The target was the regulatory protein RecX from Bacteroidota.

Target sequence: MTSTDTEEIMRNKAEIYCAAAERCLSDVTSKLIQWGASPEAMERILSHLLEERYLDEKRYAQAFVRDKYRFNGWGRLKIAMALRQKGIPNEPIDAGLNEIDEREYRQTLKALLQRKRKTVKGKTAYEQNGKLIRLALGKGYEMNEILRVLKQPTDEDSLE

Starting binder sequence: MPGLTPKEREAKRAEIIAIIEQVVIAIKAKLENLKRGRNEKEAINYIRFFLDLARELLDELEEV

Backbone model:
Amino acid sequence: MTSTDTEEIMRNKAEIYCAAAERCLSDVTSKLIQWGASPEAMERILSHLLEERYLDEKRYAQAFVRDKYRFNGWGRLKIAMALRQKGIPNEPIDAGLNEIDEREYRQTLKALLQRKRKTVKGKTAYEQNGKLIRLALGKGYEMNEILRVLKQPTDEDSLE
Amino acid sequence: MPGLTPKEREAKRAEIIAIIEQVVIAIKAKLENLKRGRNEKEAINYIRFFLDLARELLDELEEV
């Protein structure tokens, strides 16, 4: 088997890998290294995947944003940080984050805080709110959004 | 042996620093209330809370 045949095999595997889910450049690079691609073969395969739109950083960021906010309950700050660590430029990140429905985002945060309020302990409501703030900051929510949600009336307000 | 990889450690550090940045923004906002003489008791209580939180976050950062 020649190196050209081996490269074509790896290219086809990379195409299948990208077809299974949205991938970023770092994901595909890691797979090509695992498969034994030379740096030159890897450059050609990555260029091909980009040209044929098997890879698209905007598409990847959009999918990542939807997944993390809907299924992991992450706030925008944590999502952005994770995408930056994957090497995604700020423009695709911001575009993906701007697609989040603000009403859904706030409702996700509200649901998180309402669920956790049942278990937090503290001598005052002020101390309890402090623990909720720390939790939501850890999930990557912006402080202004957290404070806005904590001021809003809820179905559970009458239980204080 | 369980433990954080270098990449995971770097990510954890970045998360903690991002939270500290949010705490600093909140302290600055509450300081504006003190400058205007508005909600001063509430502002002082929030600033104390945020300073304590920042101290705890710095302790966590040193342990990463």
């Amino acid at each position: 088997m020649t190196s050209t045949d081996t490269e074509e095999i790896m290219r086809n595997k990379a195409e299948i890998y990208c077809a299974a889910a949205e991938r970023c450049l770092s994901d595909v690079t890691s797979k090509l290294i695992q498969w034994g691609a030379s740096p030159e073969a890897m450059e050609r395969i990555l260029s091909h995947l980009l040209e044929e739109r098997y890879l698209d950083e905007k598409r990847y960021a959009q999918a990542f944003v939807r997944d993390k906010y809907r299924f992991n309950g992450w706030g925008r700050l944590k999502i952005a940080m994770a995408l930056r660590q994957k090497g995604i430029p700020n423009e695709p990140i911001d575009a993906g984050l701007n697609e989040i429905d603000e009403r859904e985002y706030r409702q996700t945060l509200k649901a998180l805080l309402q669920r956790k309020r049942k278990t937090v302990k503290g001598k005052t409501a002020y101390e309890q709110n402090g623990k909720l703030i720390r939790l939501a900051l850890g999930k990557g929510y912006e402080m202004n959004e957290i404070l806005r949600v904590l001021k809003q009336p809820t179905d559970e307000d009458s239980l204080e | 042996m369980p433990g954080l990889t270098p990449k995971e450690r770097e990510a954890k550090r970045a998360e903690i620093i991002a939270i500290i940045e949010q705490v600093v923004i909140a302290i600055k906002a509450k300081l504006e209330n003190l400058k205007r003489g508005r909600n001063e008791k509430e502002a002082i209580n929030y600033i104390r809370f945020f300073l304590d939180l920042a101290r705890e976050l710095l302790d966590e950062l040193e342990e990463v």

All structures and binding effects described here were inferred by computation, and none was observed in an experiment.

## Mutant 1: position 15

The first mutant had isoleucine in place of Glu15, in the binder's first helix. The glutamate had formed a salt bridge with target Lys78 and rested against target Met81. Predicted affinity fell, and the starting design remained the parent. The mutant could not be placed reliably on the target, so its contacts were unknown. A branched hydrophobic side chain may have suited this spot less well than a long, flexible, polar one.

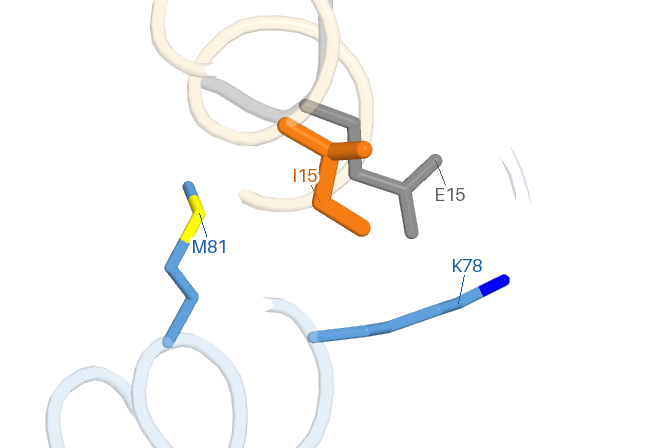
Isoleucine (orange) in place of binder Glu15 (gray), with target Lys78 and Met81 in blue. Each close-up shows one of several predicted models, with close polar atoms joined by dashes; the text counts only contacts that most of the models share.

## Mutant 2: position 50

Aspartate was put in place of Phe50, a residue of the binder's second helix that lay against target Met143. The change was predicted to be deleterious and was dropped. No dependable model of the complex emerged. A short, charged side chain was probably a poor substitute for an aromatic ring beside methionine, offering less nonpolar surface and costing more to remove from water.

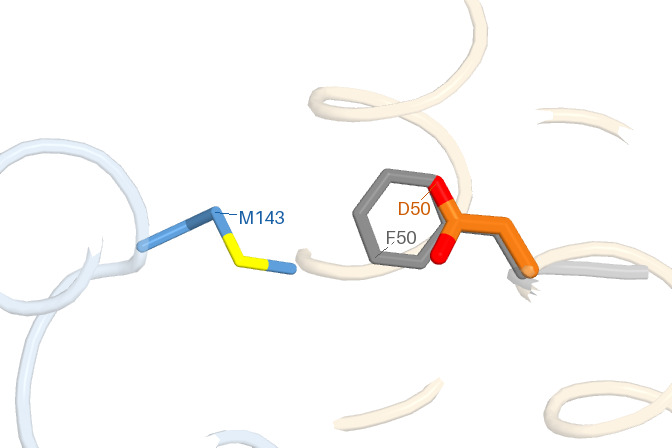
Aspartate in place of binder Phe50, laid onto the parent's pose, with target Met143.

## Mutant 3: position 22

This mutant carried isoleucine in place of Gln22 in the binder's first helix. The glutamine had touched target Leu77 and Leu137 and made a hydrogen bond to the backbone of target Met143. Predicted affinity decreased, so the parent was kept. The mutant's position on the target was uncertain. Isoleucine's side chain could not make that hydrogen bond, and it was perhaps too short to compensate through extra packing.

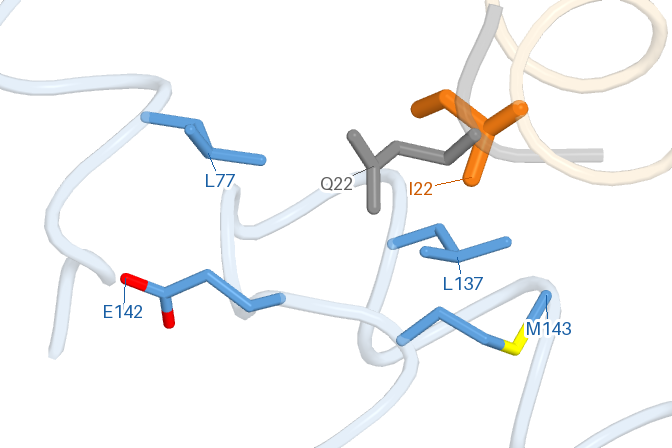
Isoleucine in place of binder Gln22, with target Leu77, Leu137, Glu142 and Met143.

## Mutant 4: position 22

Phenylalanine was tried in place of Gln22, again removing the amide that bonded to the backbone of target Met143. The change was predicted to be neutral and was not carried forward.

The ring kept the contacts with target Leu77 and Leu137 and added Met81 and Gly140, while the binder shifted. Binder Ile19 now met target Gly138, binder Asp52 hydrogen-bonded to target Tyr126, and binder Leu57 reached target Arg134. Meanwhile, binder Glu15 left target Lys78 and Met81, and binder Asn45 lost its packing against target Tyr126. The gains appeared roughly to offset the losses, including glutamine's hydrogen bond.

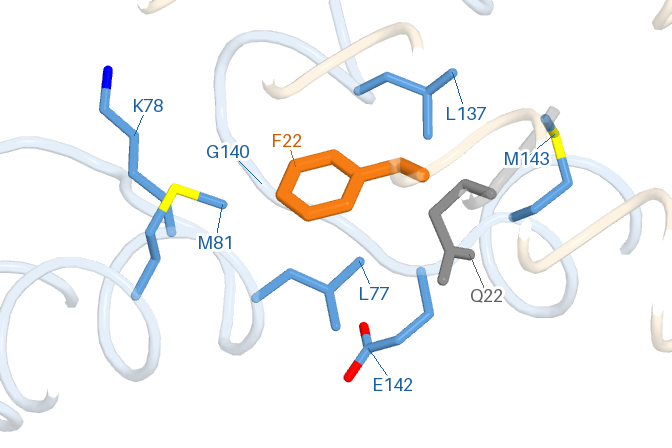
Phenylalanine in place of binder Gln22, with target Leu77, Met81, Leu137, Gly140 and Met143 among the residues shown.

## Mutant 5: position 19

Lysine went in place of Ile19, which sat in the binder's first helix against target Leu137. Predicted affinity rose, and this mutant became the parent.

Lysine preserved the Leu137 contact, presumably through its hydrocarbon stem. Elsewhere, binder Ala11 met target Gln85, binder Gln22 added packing against target Met143, and binder Tyr46 hydrogen-bonded to target Asn129. The salt bridge from binder Glu60 to target Arg134 disappeared. The benefit may have come from better seating across the interface, since the local contact alone did not explain it.

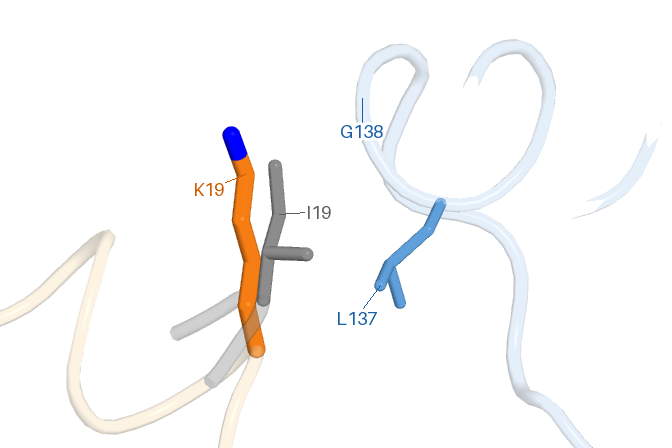
Lysine in place of binder Ile19, with target Leu137 and Gly138.

## Mutant 6: position 18

The next change was methionine in place of Ala18, a first-helix residue of the binder that only grazed target Met81. It was predicted to be beneficial and joined Lys19 in the parent. The methionine lay against both Leu77 and Met81 of the target. Its length probably let it cover a hydrophobic patch that alanine could hardly reach.

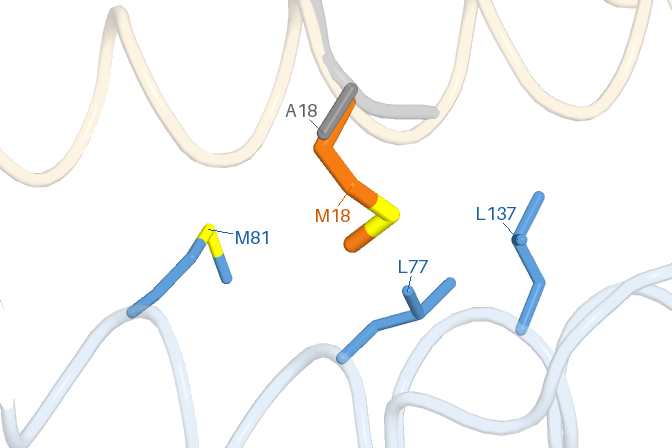
Methionine in place of binder Ala18, with target Leu77, Met81 and Leu137.

## Mutant 7: position 19

The binder received leucine in place of Lys19, whose side chain had rested on target Leu137. Predicted affinity fell sharply, and lysine was retained. Leucine still touched Leu137. Binder Tyr46 gained a contact with target Tyr126, while binder Phe49 lost one with target Ile133. These small differences did not account for so large a decrease.

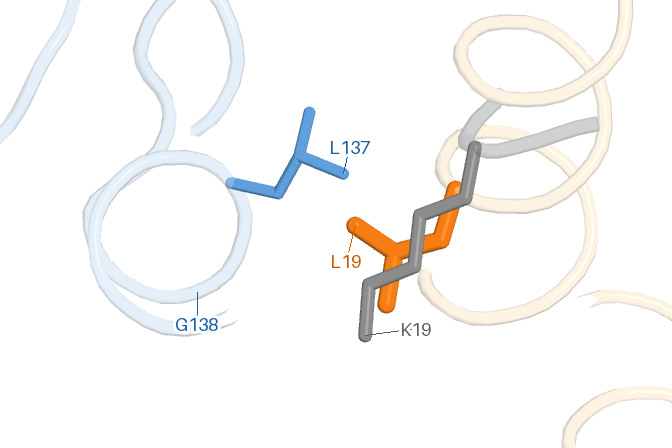
Leucine in place of binder Lys19, with target Leu137 and Gly138.

## Mutant 8: position 26

Leucine was put in place of Ala26, where the binder's first helix met target Met143. The change was predicted to be strongly deleterious and was discarded. Modelling gave no trustworthy bound arrangement. With alanine's methyl group already touching the target, there was probably no room for leucine without pushing the two proteins apart.

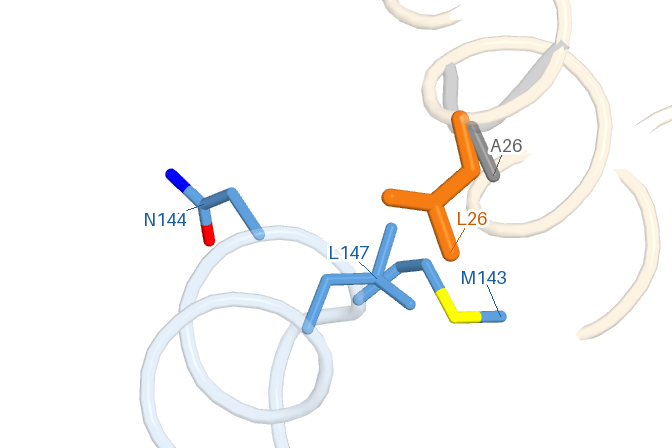
Leucine in place of binder Ala26, laid onto the parent's pose, with target Met143, Asn144 and Leu147.

## Mutant 9: position 22

This mutant had methionine in place of Gln22. In the parent, this binder glutamine touched target Leu77, Leu137 and Met143 and hydrogen-bonded to the Met143 backbone. Predicted affinity decreased greatly, leaving the parent unchanged. The mutant had no reliable placement on the target. Methionine offered similar reach without the amide, so it likely gave up the hydrogen bond without supplying the broad packing surface that phenylalanine had provided.

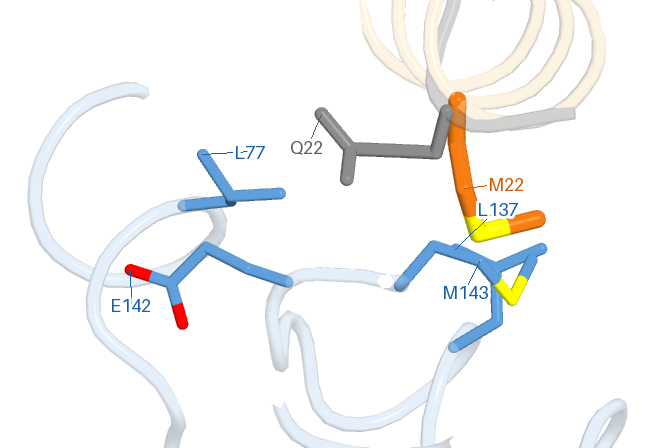
Methionine in place of binder Gln22, with target Leu77, Leu137, Glu142 and Met143.

## Mutant 10: position 49

Arginine went in place of Phe49 in the binder's second helix, where the ring had lain across target Tyr126, Gly130, Ile133 and Arg134. Predicted affinity fell, and phenylalanine stayed.

The arginine touched target Tyr126 and Gly130 and hydrogen-bonded to the Tyr126 backbone, but no longer engaged Ile133 or Arg134. Binder Gln22 also lost its packing against target Met143. The new hydrogen bond apparently did not repay the lost nonpolar contact, and a positive charge near target Arg134 may have added to the cost.

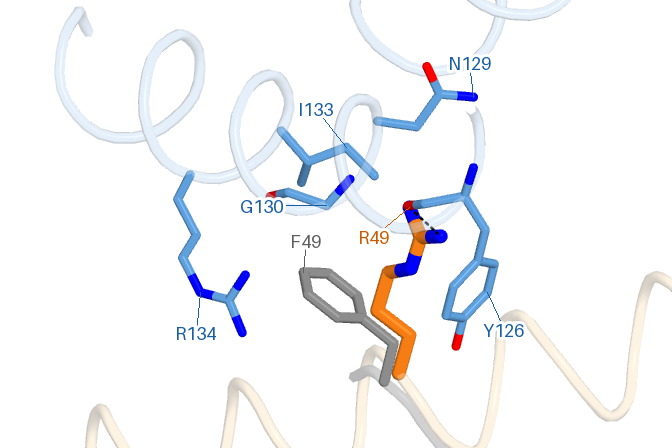
Arginine in place of binder Phe49, with target Tyr126, Asn129, Gly130, Ile133 and Arg134.

## Mutant 11: position 53

The change here was proline in place of Leu53, a residue in the binder's second helix that lightly brushed target Arg134 and Leu137. A large decrease in predicted affinity followed, and the change was rejected. The complex could not be modelled with confidence. Because leucine had made so little contact, the likelier cause lay in the backbone: proline lacks the amide hydrogen needed within a helix and could have distorted the one carrying binder Phe49 and Phe50.

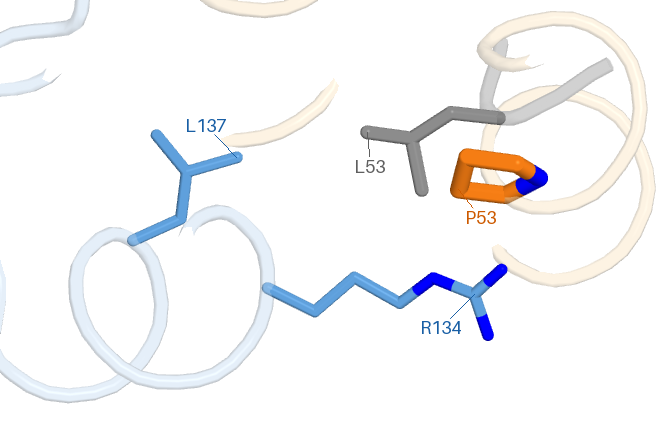
Proline in place of binder Leu53, with target Arg134 and Leu137.

## Mutant 12: position 19

Arginine was tried in place of Lys19, the binder residue lying against target Leu137. The change was predicted to be deleterious, so the parent kept lysine. Arginine maintained the Leu137 contact, while binder Glu15 formed a salt bridge with target Lys78 and binder Leu53 settled against target Arg134. These added contacts did not explain the decrease. Positive charge alone seemed insufficient to reproduce the effect of lysine.

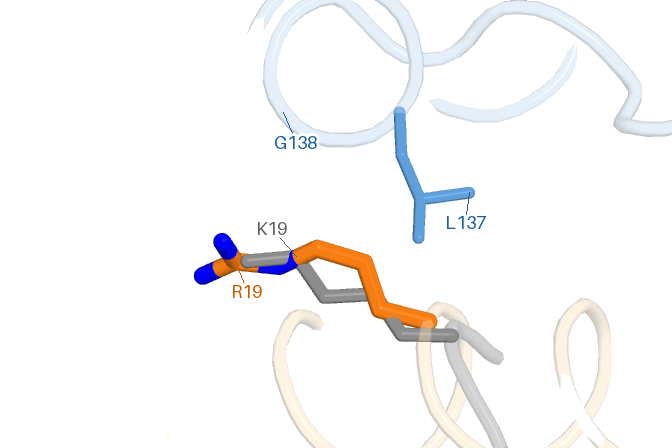
Arginine in place of binder Lys19, with target Leu137 and Gly138.

## Mutant 13: position 26

Glycine in place of Ala26 removed the binder methyl group that had touched target Met143. Predicted affinity increased, and the mutant became the parent, now carrying Met18, Lys19 and Gly26.

Glycine made only faint contact with target Met143 and Leu147, but the neighbouring binder Ile25 came to rest on Met143. Removing the side chain probably let the helix sit closer, enough to outweigh glycine's usual cost to helix stability. A tight space would also explain the result with leucine here.

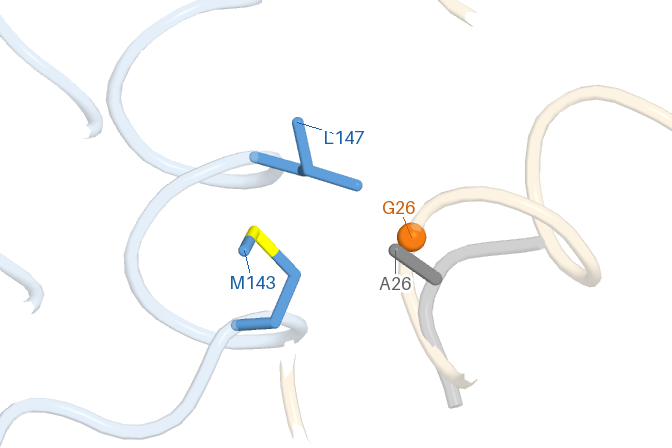
Glycine in place of binder Ala26, with target Met143 and Leu147.

## Mutant 14: position 18

The binder was given glutamate in place of Met18, which had covered target Leu77 and Met81. Predicted affinity stayed about the same, and methionine was kept. Glutamate touched the same two residues, presumably with its methylene groups while its charge remained exposed to water. Taken with the gain over alanine, this suggested that reach mattered more here than a wholly nonpolar side chain.

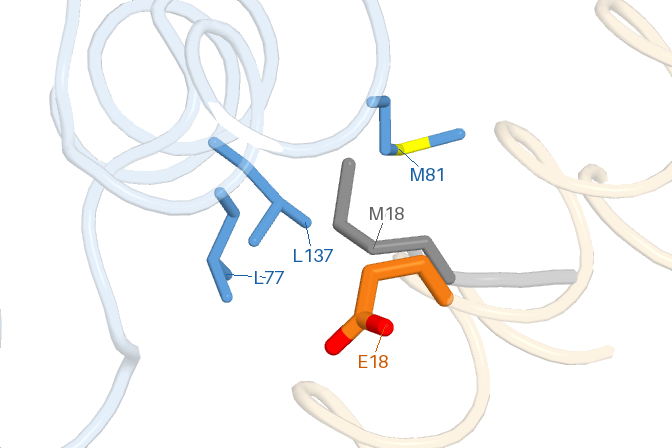
Glutamate in place of binder Met18, with target Leu77, Met81 and Leu137.

## Mutant 15: position 29

Glycine went in place of Ala29, farther along the binder's first helix, where the alanine just skimmed target Leu147. The change was predicted to be neutral and was not adopted. Glycine had no consistent contact with the target. Binder Phe50 gained target Leu147, but binder Ile25 left target Met143 and binder Tyr46 lost its packing against target Asn129. These adjustments may have cancelled one another.

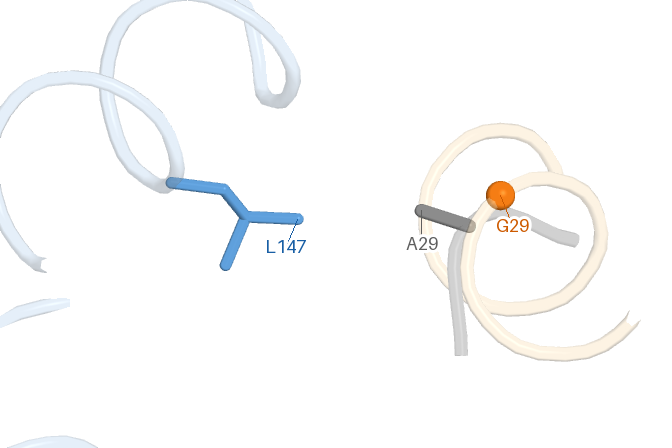
Glycine in place of binder Ala29, with target Leu147.

## Mutant 16: position 15

Lysine was put in place of Glu15. In this parent, the binder's glutamate leaned on target Met81 and had no salt bridge to target Lys78. Predicted affinity was essentially unchanged, and glutamate remained. Lysine kept the Met81 contact while bringing its positive charge close to that of Lys78. Tolerance of this reversal suggested that the sign of the charge mattered little, and that isoleucine had suffered from its shape or lack of polarity.

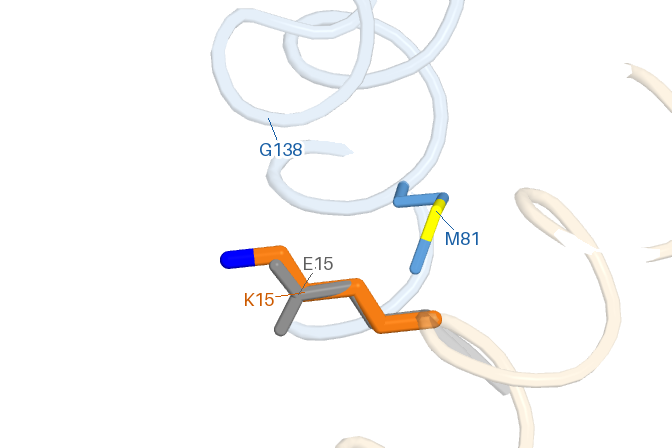
Lysine in place of binder Glu15, with target Met81 and Gly138.

## The resulting design

The best design overall was mutant 13, with methionine in place of Ala18, lysine in place of Ile19 and glycine in place of Ala26. Its predicted affinity was far higher than that of the starting design, and its interface was modelled with confidence.

Final binder sequence: MPGLTPKEREAKRAEIIMKIEQVVIGIKAKLENLKRGRNEKEAINYIRFFLDLARELLDELEEV

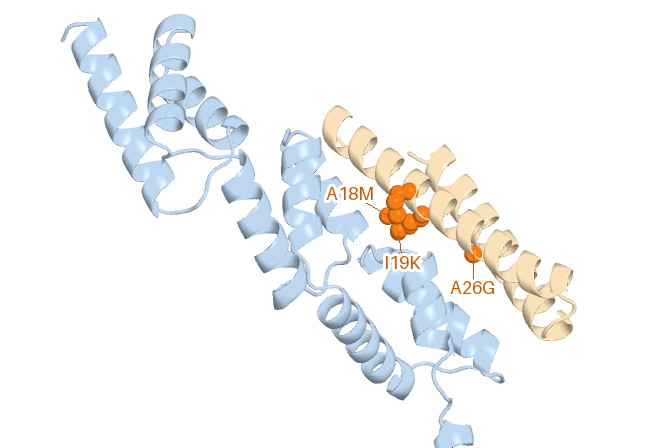
The whole final complex, with the target pale blue, the binder pale orange and the side chains that differ from the start as orange spheres.

## What the predictions favored

On the binder's first helix, the predictions favored long side chains at positions 15 and 18 against target Met81, with position 18 also reaching target Leu77. Glutamate or lysine served at 15, and methionine or glutamate at 18. Beside target Leu137, position 19 did better with lysine than with isoleucine, leucine or arginine. Position 22 suited glutamine, which combined packing with a hydrogen bond to the target's Met143 backbone. Only phenylalanine matched it, in the starting design and with a shifted pose. Position 26 favored glycine, with binder Ile25 then covering target Met143.

On the second helix, the predictions favored keeping aromatic rings: binder Phe49 against target Gly130, Ile133 and Arg134, and binder Phe50 against target Ile133 and Met143. Binder Asn45 and Tyr46 touched target Tyr126, Tyr46 hydrogen-bonded to target Asn129, and binder Glu56 paired with target Arg134, although these three binder positions were never varied.

The predictions argued against giving the binder isoleucine at 15, isoleucine or methionine at 22, bulk at 26, charged replacements for the rings at 49 and 50, or proline within the second helix.